A leucine on the outer face of a helix sits in the middle of this binding site, with a strand edge nearby and charged side chains around it. The target is a response regulator receiver domain-containing protein from Ohtaekwangia, and the binder is an antibody Fv.

Target sequence: MTKKIMVVEDTPDLLQHVTDFLTMEGYDVEPCANGHEAYKRLVYSIPDLIITDLLMPKLDGFALIEKIAQDKMMRNIPIAIFSAKPPHENEARALSLNVKAFIKKPCSLDDLHEVIKSILDK

Starting design: VH: DVQLVESGGGLVQPGGSRKLSCAASGFTSKYSWMHWVRQAPEMGLEWVAYIKVINDLIYYGDTVKGRFTISRDNPKNTLFLQMTSLRSEDTAMYYCARYDFSPGGSPEVKVYWGQGTSVTVSS VL: NIMLTQSPSSLAVSAGERVTMSCKSTQSRSPGGYIVSLFAWYQQKPGQSPKLLIYWISNRASGVPDRFTGSGSGTDFTLTINSVQPEDLAVYYCHQLSDTSTFGGGTKLEIK

Here is the predicted structure of the unmutated complex.
């Protein structure tokens, strides 16, 4: 059963790099350039995991996560945050929502993949 | 001040069933997680189950999966634990606990506990 | 499943002494990222319900004296009581909360 991952990242080269890697690892990847695009696509397609940056134009990552948490069709989707910011100030907010993990920028793609497996393969 | 009051305990035979209740005073936030935690006589704390208010996701401890069901009645601000196929190992004080997470940037977590209700499973 | 192992299981000290107790987690971590969980310490005095002491590893809950200090990283966590008082007689539990909720086995503190 192929797992679907939505990746929300406003840096085009990084978004493409992550998309290519995860596709090669056998995931069905849905890349989104911002939270607005991500939310629109979630109306029609429910992924197994959302990986999102926090700092994005238009709809930032926590604003996206809050909208997901309030929607009956989306609120069960596990979320991982991919961020350069230190996570400790955001952990309480993340836990209160459906955020499963923080992934630091920069990290190797292998490290990213290990976090993804820990969420999806359990 | 949040108050949690458990009820429904008592003596029950092995294989029997029992439904515990936990009544909460005040409004339950969508950022609350509602827990059942038990403590067998002279033993440590053991998590039984919890439910997240925001999305009704439910998680069970391994020792109770398939036998216990957690649920809540949001209008009545009440948490339930339906127990079935009870064993002597289920003899314990059953606590209700509520974790209140802050919705903003504050790291503060408040945890409230009831005084517990006793369940004894004995032939 | 996450397991928490506390040590020692019990200890007795004189009032005024410094006490350190340990909690070790089996939680798997990937390099470069981590699973969000709330790590906490609870105090349970005889005949009472548990009471939150420390949340997010090192934050004291409201009303908790500053002699209680939590610390740790990775899989190793510590609760320290810098100058034990007679009212600190209790069992102390570490706890993690994620998709699962896990308590350690407890450390019983007695005052000589």
């Amino acid at each position: 059963m192929t797992k679907k991952i939505m990746v929300v990242e406003d840096t085009p080269d990084l978004l493409q790099h992550v998309t290519d890697f995860l596709t090669m690892e056998g995931y069905d990847v849905e890349p989104c350039a911002n939270g607005h695009e991500a939310y629109k696509r979630l109306v029609y397609s429910i992924p197994d995991l959302i990986i999102t940056d926090l700092l994005m134009p238009k709809l930032d990552g926590f604003a996206l996560i809050e909208k997901i948490a309030q929607d009956k069709m989306m609120r069960n989707i596990p979320i991982a945050i991919f961020s350069a910011k230190p996570p400790h100030e955001n952990e309480a907010r993340a836990l209160s929502l459906n955020v499963k993990a923080f992934i630091k920028k920069p990290c190797s793609l292998d490290d990213l993949h290990e976090v993804i497996k820990s969420i999806l393969d359990k | 001040d949040v108050q949690l009051v458990e009820s429904g305990g008592g003596l029950v035979q092995p294989g029997g069933s029992r439904k515990l209740s936990c009544a909460a005073s005040g409004f339950t936030s969508k950022y609350s997680w509602m827990h059942w935690v038990r403590q067998a006589p002279e033993m440590g704390l053991e998590w039984v189950a919890y439910i997240k208010v925001i999305n009704d996701l439910i998680y069970y401890g391994d020792t109770v999966k398939g036998r216990f069901t957690i649920s809540r009645d949001n209008p009545k601000n009440t948490l339930f634990l339906q127990m079935t196929s009870l064993r002597s190992e289920d003899t314990a004080m059953y606590y209700c606990a509520r974790y209140d997470f802050s919705p903003g940037g504050s790291p503060e977590v408040k945890v409230y506990w009831g005084q517990g209700t006793s369940v004894t499973v004995s032939s | 499943n996450i397991m928490l192992t506390q040590s020692p299981s019990s200890l007795a000290v004189s009032a005024g002494e410094r006490v350190t107790m340990s909690c070790k987690s089996t939680q798997s971590r990937s390099p470069g990222g981590y699973i969000v969980s709330l790590f906490a310490w609870y105090q349970q005095k005889p005949g009472q319900s548990p009471k939150l002491l420390i949340y997010w590893i090192s934050n004291r809950a409201s009303g908790v004296p500053d002699r209680f200090t939590g610390s740790g990283s990775g899989t190793d966590f510590t609760l320290t009581i810098n100058s034990v008082q007679p009212e600190d007689l209790a069992v102390y539990y570490c706890h993690q909360l994620s998709d699962t909720s896990t308590f350690g086995g407890g450390t019983k503190l007695e005052i000589k």

Every structure and binding effect described here is computed, not measured. Binder residues are marked HC (heavy chain) or LC (light chain), and unmarked residues are the target's. Numbering runs sequentially along each chain and follows no antibody scheme.

That leucine is L95, initially surrounded by HC W33, HC F101, LC V36 and LC W56. The first LC loop lies along the strand edge, pairing its backbone with K100, F102 and K104.

## Step 1: Beside the strand

The short version for LC V36->I is that better binding is predicted. Isoleucine keeps valine's contacts with L95, K100, A101 and F102 and the backbone bond to K100, and also reaches V99. Its extra carbon probably fills spare room between helix and strand. This variant becomes the parent sequence, on which further swaps are made.

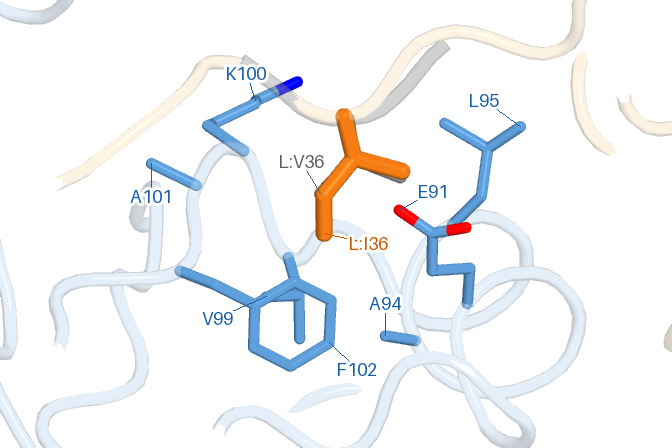
LC V36->I among L95, V99 and F102, with the old side chain gray, the new one orange and target residues blue. Each close-up shows one of several predicted models, with close polar atoms joined by dashes; the discussion ignores those that don't recur across predictions.

## Step 2: Lightly touching positions

What HC D56->Q / HC G105->P / HC P107->A / LC G33->L does to predicted binding is reduce it sharply. The original residues only graze the target, and the variant cannot be placed reliably, so contacts offer no explanation. Changing glycines and prolines may reshape the loops.

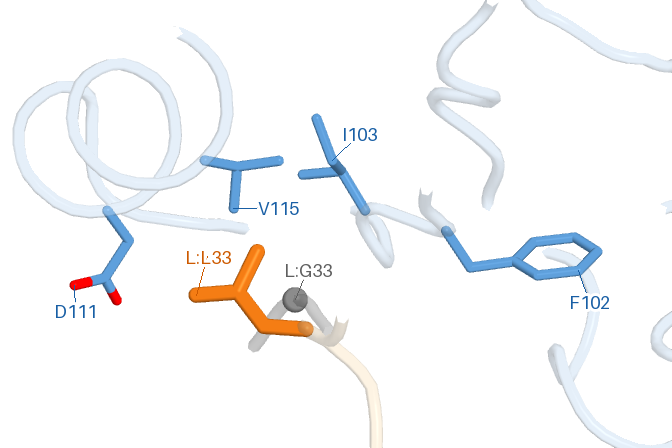
LC G33->L near F102, I103, D111 and V115.

## Step 3: Arginine and histidine

For HC G105->R / LC Y34->H against the parent sequence, the prediction comes out worse. Histidine preserves the hydrogen bonds to E91 and the F102 backbone but loses tyrosine's packing against both residues. The arginine, like the glycine before it, merely brushes E89. Lost packing is a plausible cause, though neither swap is tested alone.

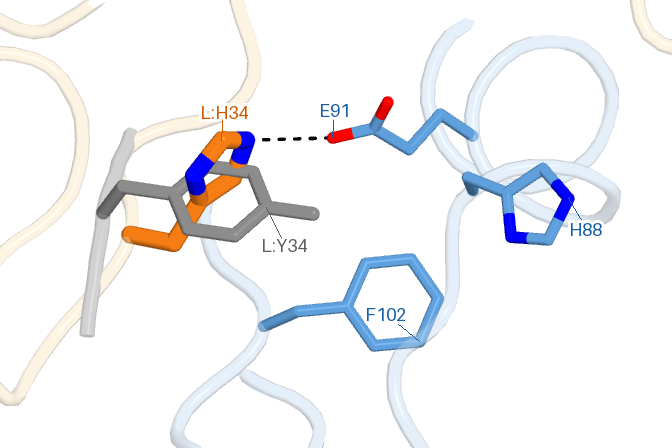
LC Y34->H beside H88, E91 and F102.

## Step 4: Ring to amide

The LC Y34->Q variant is expected to bind far less tightly than the parent sequence. The backbone bond to F102 survives, but the ring's packing and the hydrogen bond to E91 both go. In this setting, backbone pairing seems unable to compensate.

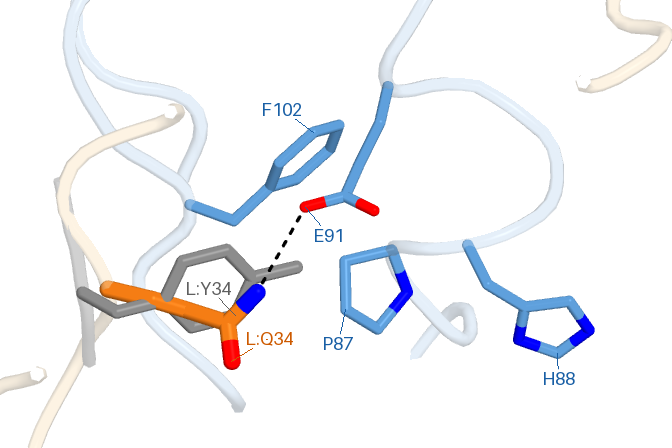
LC Y34->Q with P87, H88, E91 and F102.

## Step 5: Both flanks

Set against the parent sequence, HC K52->Q / HC N55->T / LC G33->F / LC Y34->Q is a stronger predicted binder. Where glycine offered almost nothing, LC F33 lies against I103, D111, E114 and V115. HC Q52 keeps the hydrogen bond to N98 while removing a positive charge close to K100. HC T55 meets A69, and HC D56 gains a salt bridge to R75.

LC Q34, costly alone, now hydrogen-bonds to E91, so a swap's contacts can depend on its neighbours. Added burial and reduced repulsion may explain the gain, but no single swap can claim it. All four enter the parent sequence.

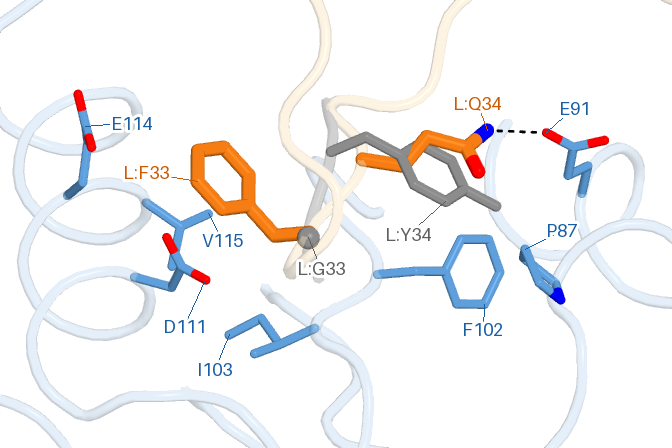
LC Y34->Q / LC G33->F with E91, F102, I103, D111, E114 and V115.

## Step 6: The periphery

In short, HC S29->Y / HC G104->T gives better predicted binding. Neither new residue touches the target steadily, and the glycine only skimmed R93. Elsewhere, HC K30 gains a salt bridge to E66 and HC I54 trades L97 for E66 and Q70, while some packing at S96 and N98 is lost. The benefit may therefore be indirect. Both swaps join the parent sequence.

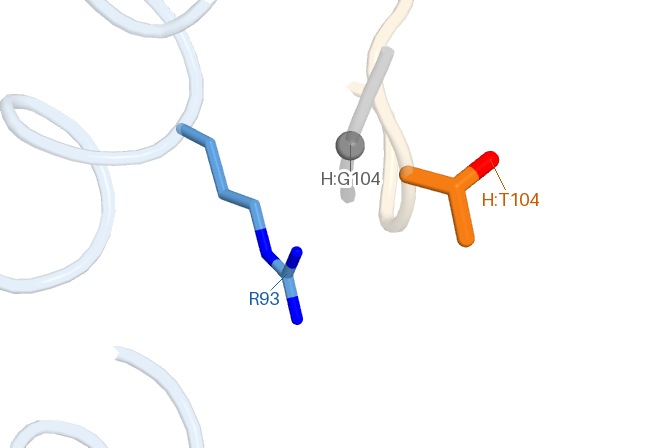
HC G104->T shown with R93.

## Step 7: Redistributing rings

The computed effect of HC T55->F / HC F101->Y / LC R29->Y / LC F33->V is to reduce binding greatly. In the parent sequence, HC T55 touches A69, HC F101 covers L95 and S96, and LC F33 covers the I103 patch. No trustworthy pose emerges for the variant, so which of these contacts fail is unknown.

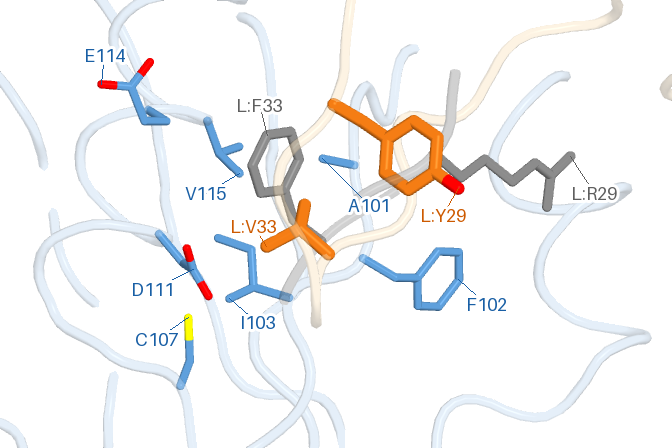
LC F33->V / LC R29->Y with F102, I103, D111 and V115.

## Step 8: Histidines and the first LC loop

For HC T55->H / HC F101->H / LC G32->N / LC L38->I, the prediction is far worse than for the parent sequence. Again the placement is too uncertain to read. Histidine puts a more polar ring beside L95, and replacing LC G32 might strain the backbone that pairs with K104, but both ideas are conjecture.

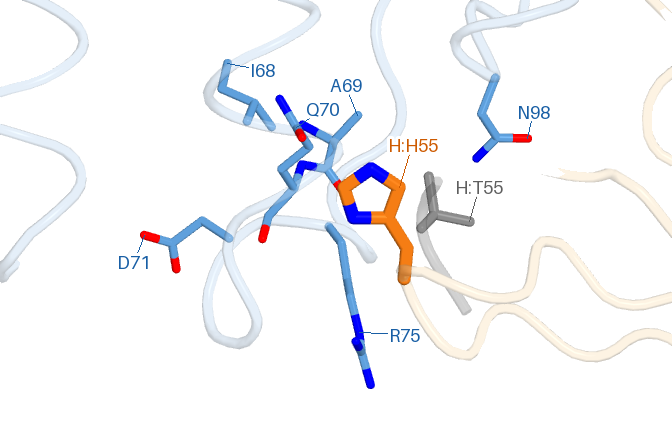
HC T55->H near A69, Q70 and R75, with the variant laid onto the earlier design's pose.

## Step 9: Tyrosine and methionine

The HC W33->Y / HC T55->M variant should, by prediction, bind much less tightly than the parent sequence. Tyrosine still touches L95 and hydrogen-bonds to its backbone and to N98, but gives up S96. Methionine adds packing against R75 and L97 while losing the backbone bond to R75. The links from HC K30 to E66 and from HC Q52 to N98 also weaken, losing their salt bridge and hydrogen bond respectively. The new contacts apparently do not repay these losses.

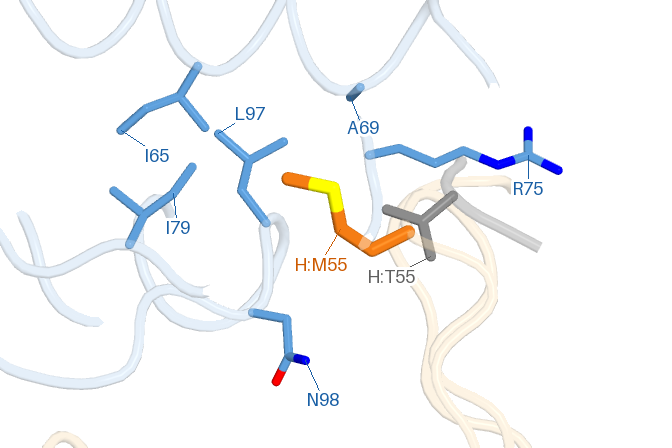
HC T55->M among A69, R75, L97 and N98.

## Step 10: One hydroxyl

Compared with the parent sequence, HC F101->Y is a far weaker modelled binder. The ring keeps S96 but leaves L95 for A92, and HC Q52 loses hold of N98. A hydroxyl is costly to bury without a partner, which may be why the ring moves off the leucine. This swap could also have contributed to the result of step 7.

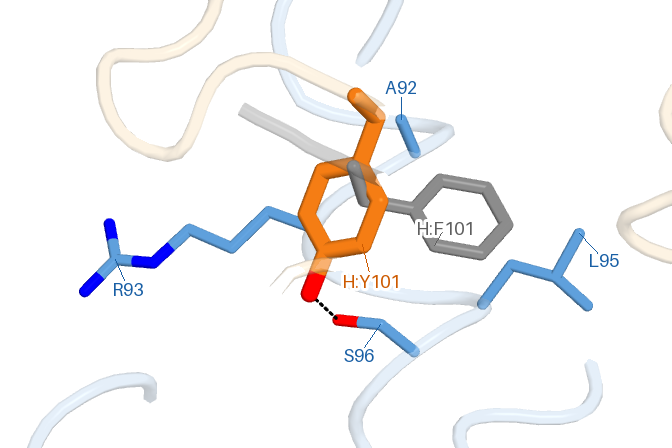
HC F101->Y beside A92, R93, L95 and S96.

## Step 11: A ring beside the strand

The short version for LC I36->Y is that worse binding is expected. Tyrosine keeps the backbone bond to K100 and reaches E91 and A94, but loses L95 and A101. Together with step 1, this suggests a space that suits a little more bulk than valine but fits a long ring less well.

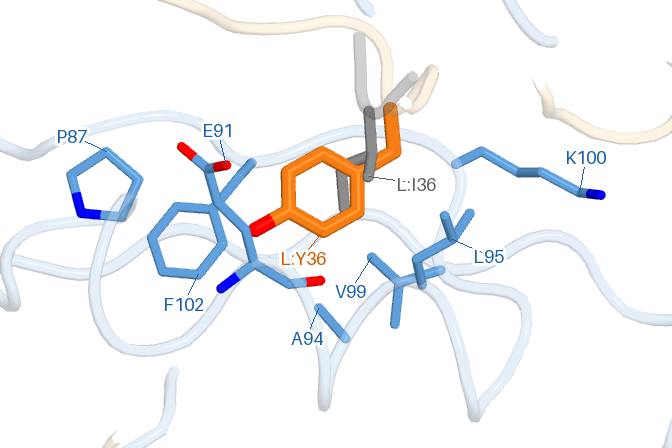
LC I36->Y among E91, A94, L95, V99 and F102.

## Step 12: Smaller and more polar

What HC W33->Q / HC F101->S / HC S106->G / LC I35->E does to predicted binding is cut it severely. Glutamine and serine scarcely reach the helix where the rings covered L95 and S96, and the binder shifts. LC E35 gains a salt bridge to K122, which seems a poor exchange for that hydrophobic cover.

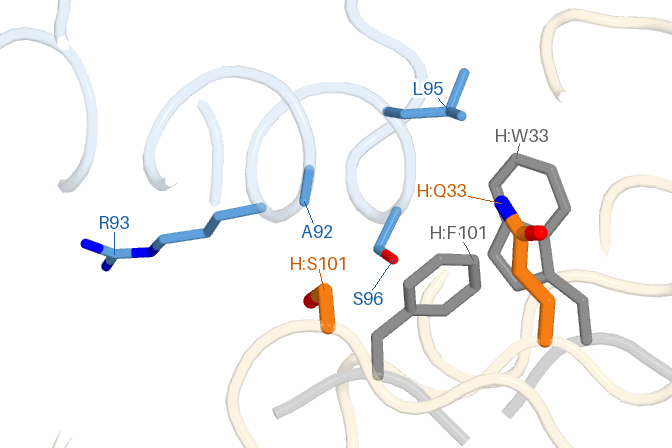
HC F101->S / HC W33->Q facing A92, R93, L95 and S96.

## Step 13: A charge by the helix

For LC P31->Q / LC W56->K against the parent sequence, the computed result is worse. Lysine makes a salt bridge to E91 and a hydrogen bond to the H88 backbone, but drops tryptophan's contacts with A92 and L95. The proline had only slight contact with K104, and glutamine has no steady partner. The broad ring is probably worth more than the charge pair, though losing proline may also loosen its loop.

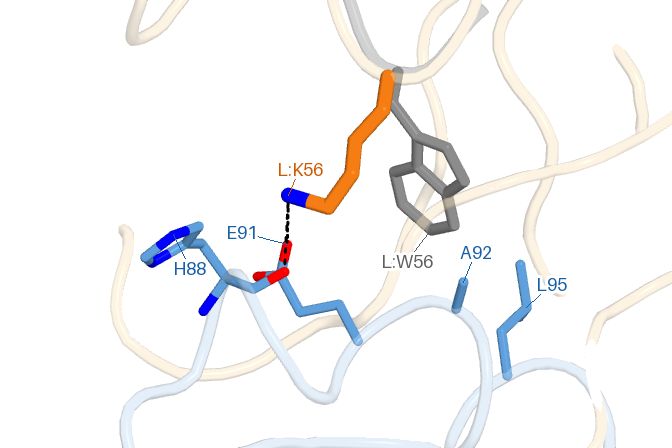
LC W56->K with H88, E91, A92 and L95.

## Step 14: Along helix and strand

Set against the parent sequence, HC P103->I / LC Q34->R / LC I36->L / LC L38->N is a much weaker predicted binder. The binder moves: LC L36 has no steady contact, LC R34 only grazes E91 and F102, and the backbone bonds at both positions vanish. HC I103 now touches R93 and LC N38 touches L95, seemingly too little to replace the strand pairing.

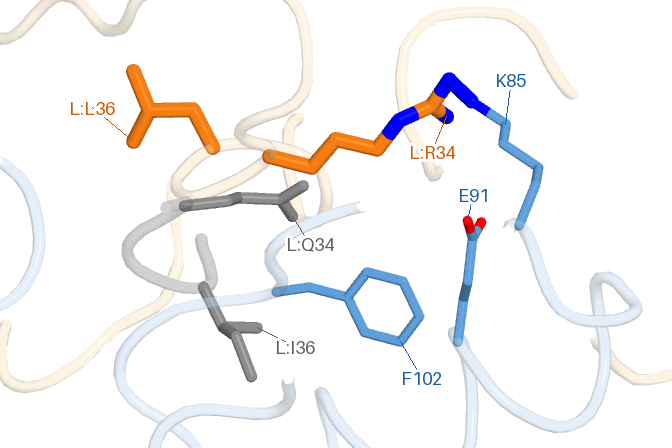
LC I36->L / LC Q34->R with K85, E91 and F102, the old binder laid onto the new pose.

## What the target wants

The best design is the parent sequence from step 6, predicted to bind far better than the start. It carries HC S29->Y / HC K52->Q / HC N55->T / HC G104->T / LC G33->F / LC Y34->Q / LC V36->I.

Final design: VH: DVQLVESGGGLVQPGGSRKLSCAASGFTYKYSWMHWVRQAPEMGLEWVAYIQVITDLIYYGDTVKGRFTISRDNPKNTLFLQMTSLRSEDTAMYYCARYDFSPTGSPEVKVYWGQGTSVTVSS VL: NIMLTQSPSSLAVSAGERVTMSCKSTQSRSPGFQIISLFAWYQQKPGQSPKLLIYWISNRASGVPDRFTGSGSGTDFTLTINSVQPEDLAVYYCHQLSDTSTFGGGTKLEIK

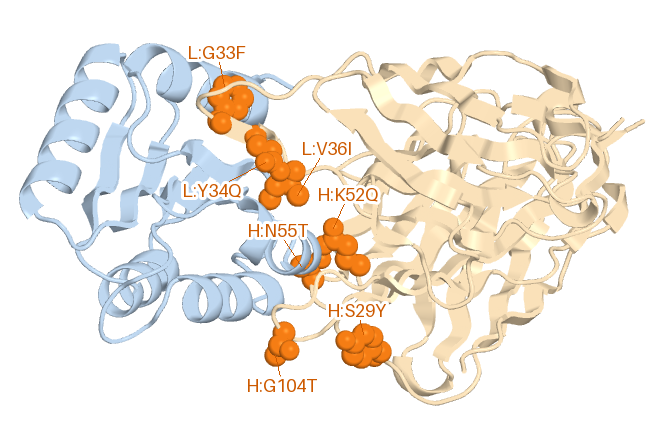
The final complex, with the target pale blue, the binder pale orange and side chains that differ from the start as orange spheres.

The predictions favor a hydrophobic collar around L95: tryptophans at HC 33 and LC 56, phenylalanine at HC 101 and isoleucine at LC 36. They also favor keeping the backbones of LC G32, LC Q34 and LC I36 paired with K104, F102 and K100, with a ring at LC 33 over I103 and V115. At LC 34, glutamine is favored only alongside its step 5 companions, where it reaches E91. Without them, tyrosine does better.

Around the rim, the favored design matches charges: HC K30 with E66, HC D56 with R75, and LC D99 with K100 and K122. Neutral HC Q52 bonds to N98, and compact HC T55 fits beside A69 and R75.

The predictions argue against a hydroxyl on the HC 101 ring, a tyrosine at LC 36, combinations that disturb the strand pairing, and uncovering L95 in exchange for a salt bridge.